Designing a minibinder against the nuclease YqgF

The starting design is a 74-residue minibinder that lays its strand alongside a strand of its target, the pre-16S rRNA-processing nuclease YqgF from Thermoprotei. Its first and third helices cover the neighboring surface. All structures and binding effects described here are computed predictions, not measurements.

Target sequence: MLSLEELVFKKGFLCYRVRKNRDIYTLSRILKSIGVRKFEITMKGNRKCIEIPSKILENNYNILLVRLYIISYILDAPFTLVVGVDPGQRNTGVAILVNNILAYSSIYHNYLSLGSLLSAIIRYISINRIIVKIGFTHSNAPITREIMRNLKQVLEKVRKIDYSIILVNEEDARKLMVETFLKKKKTNPHIISALKIALWQSWKDYRR

Starting design: RRRRRSRIEFDNPDVLAAFLRSAARSGSRLRRRRGSRFDRRVLDSLRRALRGGNEGTRDRDVLYAAAAAFFQAL

Predicted starting complex, target first:
Amino acid sequence: MLSLEELVFKKGFLCYRVRKNRDIYTLSRILKSIGVRKFEITMKGNRKCIEIPSKILENNYNILLVRLYIISYILDAPFTLVVGVDPGQRNTGVAILVNNILAYSSIYHNYLSLGSLLSAIIRYISINRIIVKIGFTHSNAPITREIMRNLKQVLEKVRKIDYSIILVNEEDARKLMVETFLKKKKTNPHIISALKIALWQSWKDYRR
Amino acid sequence: RRRRRSRIEFDNPDVLAAFLRSAARSGSRLRRRRGSRFDRRVLDSLRRALRGGNEGTRDRDVLYAAAAAFFQAL
């Protein structure tokens, strides 16, 4: 599968427009961090450039939002997010895929932060569908229920988004090999687990 | 003309059964939070589904409906 870097490089040189002078530096830093190396940032012109709203750049999740904003522009259509969750009281792993491309991963020490993340995404990015896959065990059931309650509150505020929550057997998903999705040799085990959960094909996803 | 898909899905029957067992154990705390609207009918539905599931001959749709009702009540 193509990385975000490969998708952007196949489109070649991209022009971006911002409204504030300080946004030039902020966007430049973000673009470099996500692997976009050939770009122009302007405040002017009627050229065909991707306009990046200041609100996205000022958001706490600005790197992810810029990445998704660019993906949305390239796809020129709403898309599906697949979110893998490895619940834990102190460490909750999260992985977000778009078209089987790993767009984001993180560890949250407050498992309810996932709702804030998704709320930010649905506010600024045109999303058709969200699939949240949560690794389920009898020991993490209380945490999983709280995550589900929080996600329900966030996702049901938006009438246009189709969503589903899939509970996944964490032991089955653990059997997946995910090295081809990871660039780094050392990746936190909670992120690896979340990625495996996100990629685990239940027989309703892609079978048959 | 087709019913909307349930918002909650399960990888396999074992995960569904484990979720229902956990939901039944926690139901009294959820009753307090939601008052009588998350009351005995949801809990009885969960318990009935679990009894049928243990016998291995129940309709999977009954188990799924119980799980969906519990999720809706969250």

Binder residues Arg7, Glu9 and Asp11 form backbone hydrogen bonds with target Ile165 and Leu167. Beside them, binder Val15, Phe19 and Phe71 rest on a hydrophobic patch that includes target Phe136, Met148 and Leu167. Each round makes substitutions in the working design, the best binder so far.

Round 1. Binder Arg7 forms a salt bridge with target Asp162, lies against Tyr163 and hydrogen bonds to its backbone. What does Arg7→Phe do?

Result: It is predicted to diminish binding greatly, and no reliable bound arrangement emerges. A phenyl ring cannot supply arginine's polar interactions, which may explain the loss.

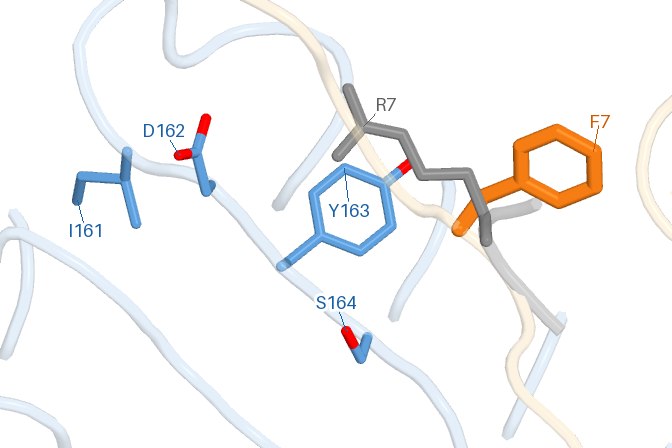
Arg7→Phe near target Asp162 and Tyr163, with the old side chain gray, the new one orange and target residues blue. In every panel, a dashed line is a polar contact in that particular model; only those that persist from model to model count as bonds in the text.

Round 2. Binder Glu9 pairs through its backbone with target Ile165 and Leu167, while Ser26 in the first helix grazes target Arg145. How do Glu9→Val and Ser26→Asp fare?

Result: Together they are predicted to diminish binding. The binder's placement becomes uncertain, and neither substitution can be blamed separately.

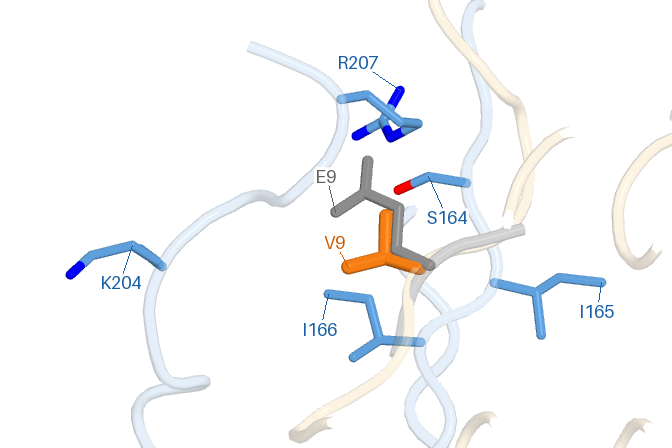
Glu9→Val beside target Ile165, Ile166 and Arg207.

Round 3. In the first helix, binder Val15 nestles against target Phe136, Leu167 and Asn169. What follows from Val15→Ala?

Result: Predicted binding diminishes sharply, leaving no dependable model of the complex. Alanine is probably too small to fill the space that valine's branched side chain occupies.

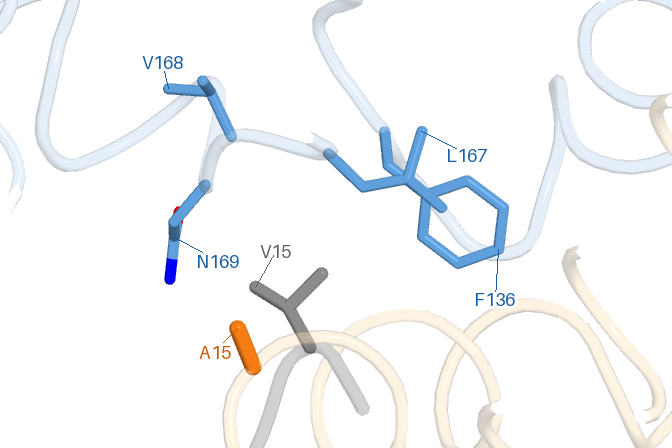
Val15→Ala laid onto the earlier design's pose, with target Phe136, Leu167 and Asn169.

Round 4. Phe10 on the binder strand leans on target Leu167. Does Phe10→Tyr make a difference?

Result: This substitution is predicted to diminish binding severely, and the binder finds no clear position. The added hydroxyl may be poorly accommodated in these nonpolar surroundings.

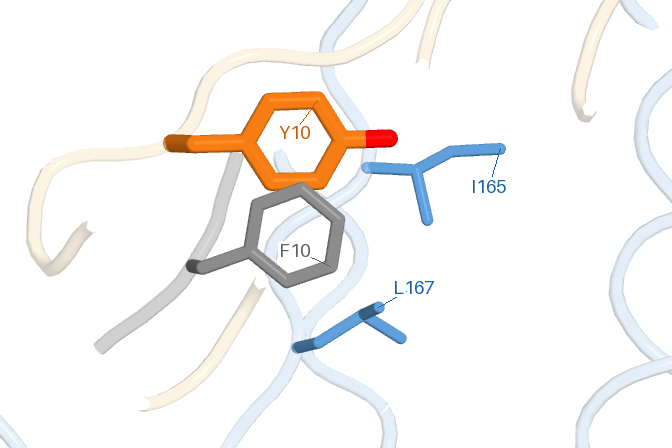
Phe10→Tyr next to target Ile165 and Leu167.

Round 5. Binder Phe19 reaches from the first helix to target Phe136, Met148 and Leu167. What happens with Phe19→Leu?

Result: Modelled binding is greatly diminished, with no trustworthy placement. Leucine is also hydrophobic, but it probably cannot span the patch as the broad ring does.

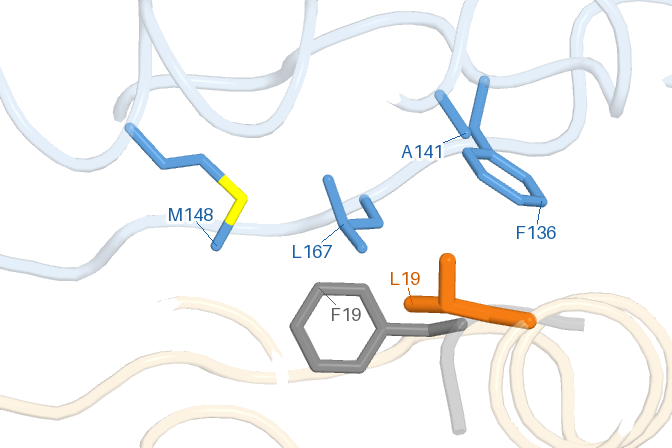
Phe19→Leu among target Phe136, Met148 and Leu167.

Round 6. Binder Asn12, in the loop after the strand, brushes target Asn169 and Asp172. What would you expect from Asn12→Ser?

Result: It is predicted to boost binding and enters the working design. Ser12 only skims target Asn169, but neighboring binder Asp11 now rests against that residue. The smaller side chain may let the loop settle closer.

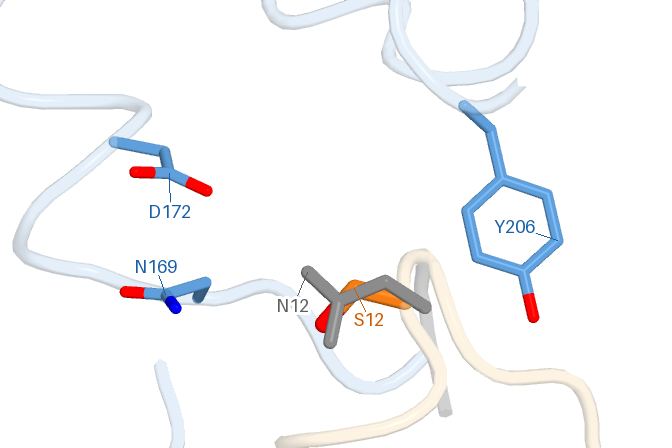
Asn12→Ser near target Asn169 and Asp172.

Round 7. Binder Ser22 hydrogen bonds to target Arg145, which binder Ser26 now also lies against. In the third helix, the backbone of Gln72 bonds to target Lys152. How do Ser22→Ala, Ser26→Asp and Gln72→Asp work together?

Result: The trio is predicted to boost binding, and all three are carried forward. Ala22 gives up the hydrogen bond and lightly meets target Phe136, His138, Ala141 and Arg145. Asp26 gains a salt bridge to Arg145, Asp72 keeps the backbone bond, and binder Arg25 comes against target His138. The new charge pair is a plausible contributor, though it is not isolated, and Asp26 also appeared in the losing pair of round 2.

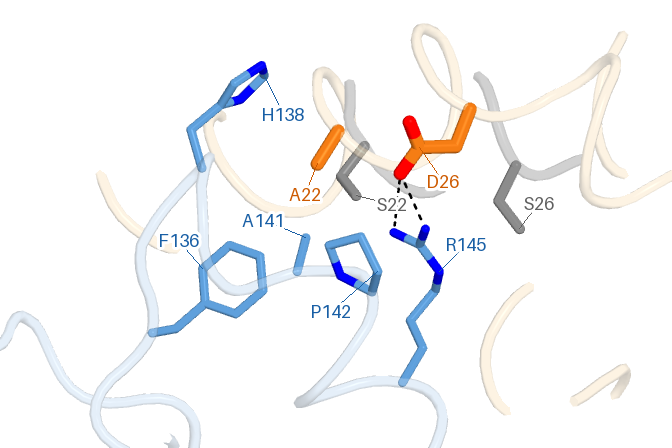
Ser22→Ala and Ser26→Asp with target Phe136, His138, Ala141 and Arg145.

Round 8. Binder Arg5 sits near the like-charged target Arg129, while binder Arg7 and Glu9 have salt bridges to target Asp162 and Arg207, respectively. What comes of Arg5→Asp, Arg7→Lys and Glu9→Arg?

Result: Predicted binding is essentially unchanged, so the working design stays. The strand pairing survives, but both salt bridges disappear, as do contacts from binder Ile8 to target Met148 and binder Asp11 to target Ser202. Asp5 has no lasting partner, and Arg9 now approaches target Arg129. Relieving repulsion at position 5 may offset some losses, but the contacts do not fully explain the tie.

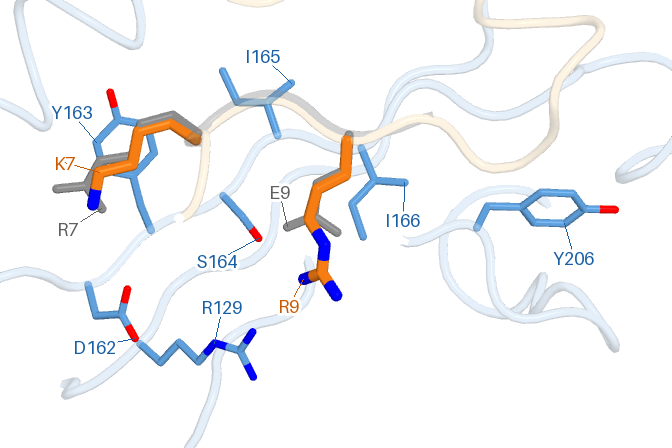
Glu9→Arg and Arg7→Lys with target Arg129, Asp162, Tyr163 and Ile166.

Round 9. Binder Ser12 skims target Asn169, binder Leu30 meets target Arg145, and the binder's terminal Leu74 lies on target Arg145 and Met148. What is the effect of Ser12→Thr, Leu30→Ala and Leu74→Ala?

Result: The set is predicted to diminish binding steeply, and the complex becomes poorly defined. Shortening two leucines probably removes useful packing, although threonine's branch could also disturb the loop.

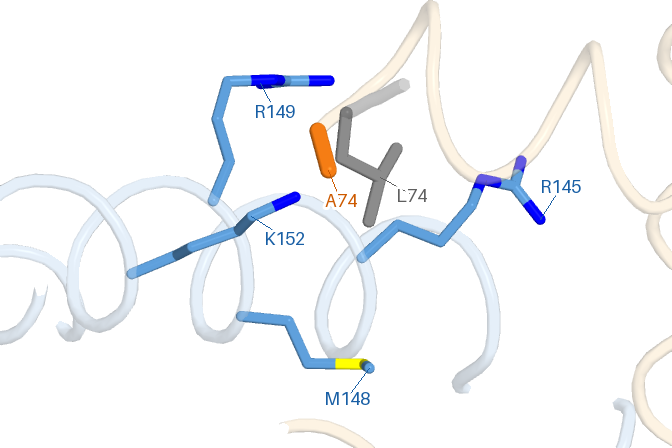
Leu74→Ala beside target Arg145, Met148 and Lys152.

Round 10. Binder Asp14, in the first helix, has no consistent partner on the target. What does reversing its charge with Asp14→Arg do?

Result: Computed binding holds about level, and the substitution is not kept. Arg14 forms a salt bridge with target Asp172, while binder Asp11 loses touch with target Ser202. A bridge at the rim may gain little because water competes for both charges.

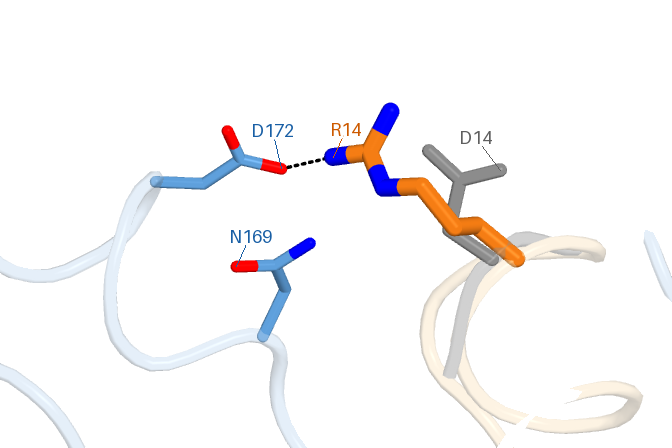
Asp14→Arg near target Asn169 and Asp172.

Round 11. Binder Asp11 contacts target Val168, Asn169 and Ser202 and hydrogen bonds to Trp200, close to the target's negative Asp172. In the third helix, Phe70 rests on target Arg145. Where do Asp11→Ala and Phe70→Tyr lead?

Result: They are predicted to boost binding, and both join the working design. Ala11 retains the backbone bond to target Leu167 and fits against Val168 and Trp200. Tyr70 only grazes target Arg145, and binder Ile8 leaves target Met148. Removing a negative charge near Asp172 may outweigh the lost hydrogen bonds, though the tyrosine's share is unknown.

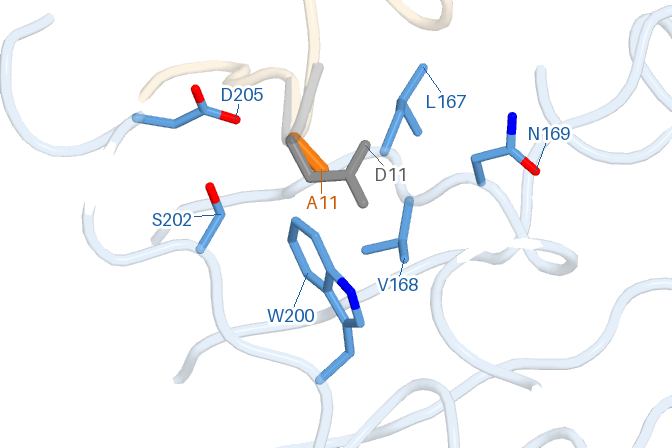
Asp11→Ala among target Leu167, Val168, Trp200 and Ser202.

Round 12. Binder Arg7 now holds only its backbone bond to target Ile165. Ser45 in the second helix makes no stable target contact, and Tyr64 in the third brushes target Arg208. What about Arg7→Lys, Ser45→Glu and Tyr64→Phe?

Result: This combination is predicted to diminish binding. Yet Lys7 gains a salt bridge to target Asp162 and contact with Tyr163, and Phe64 meets target Tyr206, while Glu45 stays unengaged. These added contacts do not explain the decline.

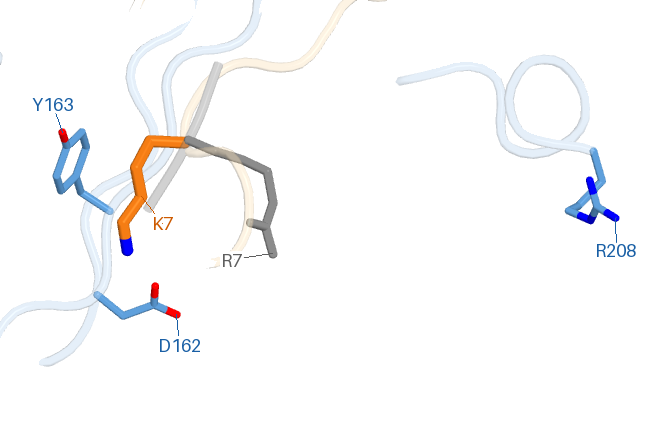
Arg7→Lys with target Asp162, Tyr163 and Arg208.

Round 13. Binder Glu9 pairs with the target strand and lies against its Ile166, while binder Tyr64 just reaches target Arg208. How do Glu9→Arg and Tyr64→Phe compare with the working design?

Result: Binding is expected to diminish. Arg9 keeps the strand contacts but sits near target Arg129, and Phe64 again meets target Tyr206. Charge repulsion could contribute, although Arg9 was tolerated in round 8, when binder Arg5 was also replaced. Losing the Tyr64 hydroxyl is another candidate.

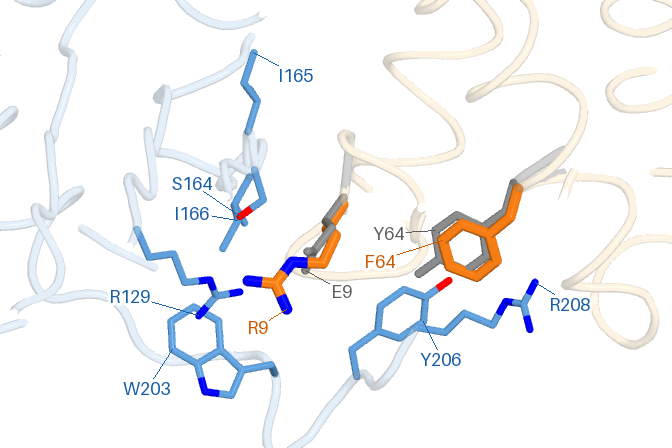
Glu9→Arg and Tyr64→Phe with target Arg129, Ile166, Tyr206 and Arg208.

Round 14. Neither Ser28 in the binder's first helix nor Asp44 in its second steadily touches the target. Do Ser28→Arg and Asp44→Arg matter?

Result: They are predicted to diminish binding. Neither arginine engages the target, so contacts offer no explanation. Extra positive charge might be unfavorable on a binder already rich in arginine.

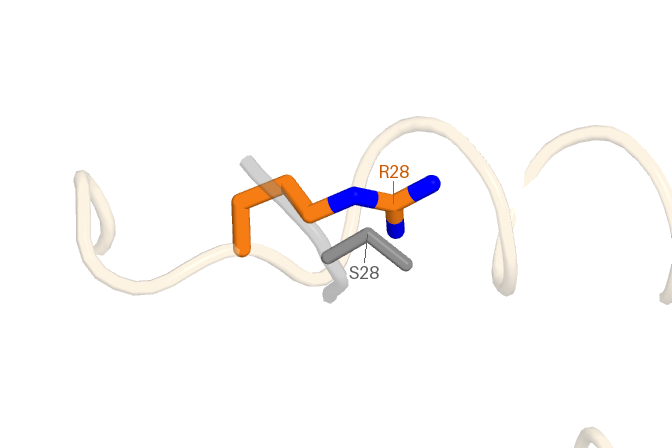
Ser28→Arg with the old binder laid onto the new pose and no target residue near enough to draw.

Round 15. Binder Arg5, in the loop before the strand, now lightly touches target Asp162, and binder Asp14 remains without a partner. What happens under Arg5→Asp and Asp14→Arg?

Result: The pair is predicted to diminish binding drastically, with no convincing bound position. Each appeared earlier in a neutral round, so their effects seem to depend on the surrounding sequence.

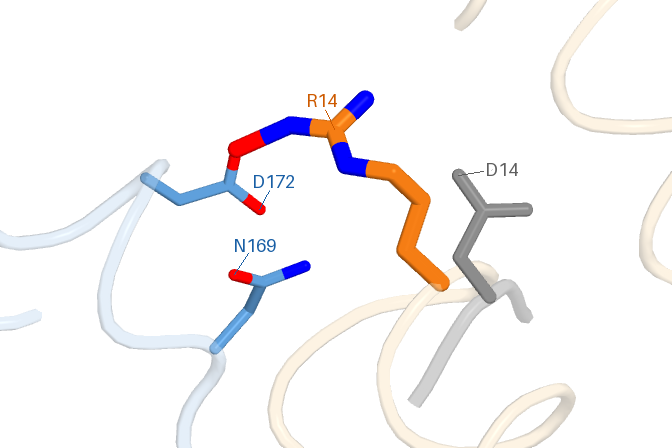
Asp14→Arg beside target Asn169 and Asp172.

Round 16. Binder Glu9 still lies along target Ile165 to Leu167, and binder Asp72 bonds through its backbone to target Lys152. What do Glu9→Arg and Asp72→Leu bring?

Result: Predicted binding is heavily diminished, and the binder cannot be placed reliably. Removing two acids and adding an arginine may suit this positively charged region poorly.

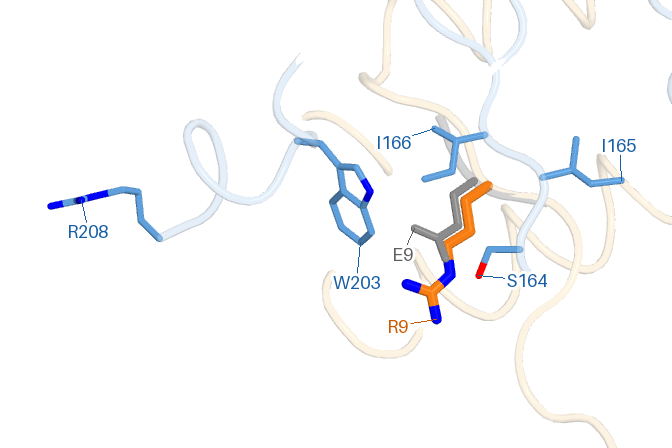
Glu9→Arg near target Ile165, Ile166 and Arg208.

Round 17. Binder Glu9 pairs with the target strand, binder Phe10 touches target Leu167, and Phe71 in the third helix sits on target Met148, Lys152 and Ile165. How do Glu9→Val, Phe10→His and Phe71→Pro turn out?

Result: They are predicted to diminish binding greatly, giving no credible arrangement. Histidine is more polar than phenylalanine, and proline removes a large ring and can disrupt a helix, but the individual effects cannot be separated.

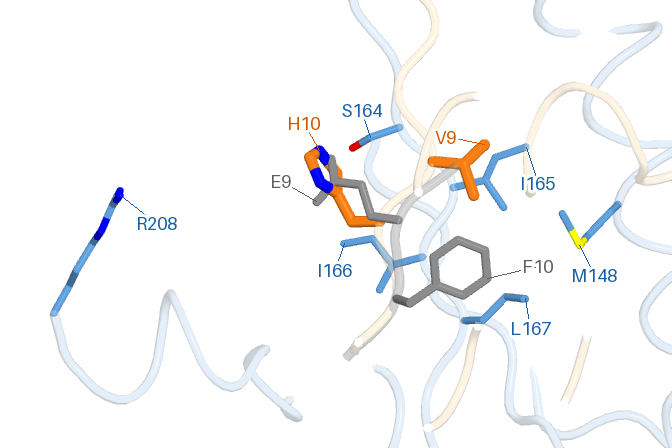
Glu9→Val and Phe10→His with target Met148, Ile165, Ile166 and Leu167.

The best design overall is the one from round 11, carrying Asp11→Ala, Asn12→Ser, Ser22→Ala, Ser26→Asp, Phe70→Tyr and Gln72→Asp. Together these are predicted to boost binding greatly over the start, and the interface is modelled with confidence.

Final design: RRRRRSRIEFASPDVLAAFLRAAARDGSRLRRRRGSRFDRRVLDSLRRALRGGNEGTRDRDVLYAAAAAYFDAL

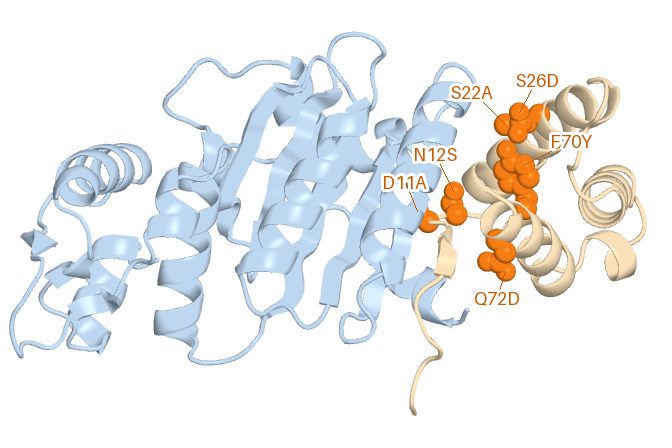
The whole final complex, with the target pale blue, the binder pale orange and side chains that differ from the start as orange spheres.

The predictions favor a binder whose backbone at positions 7, 9 and 11 pairs with target Ile165 and Leu167. Beside it, binder Phe10, Val15 and Phe19 should supply closely fitting hydrophobic side chains for target Phe136, Met148 and Leu167. Binder Phe71 and Leu74 extend that surface, though they were only changed in groups.

Around this core, the predictions favor small, uncharged residues at binder positions 11 and 12, and Asp26 facing target Arg145, in company with Ala22 and Asp72. No tested design replacing binder Arg7 or Glu9 improves predicted binding. The changes to avoid are shrinking the hydrophobic anchors, making position 10 more polar, putting phenylalanine at position 7 and, more tentatively, accumulating positive charge on the binder.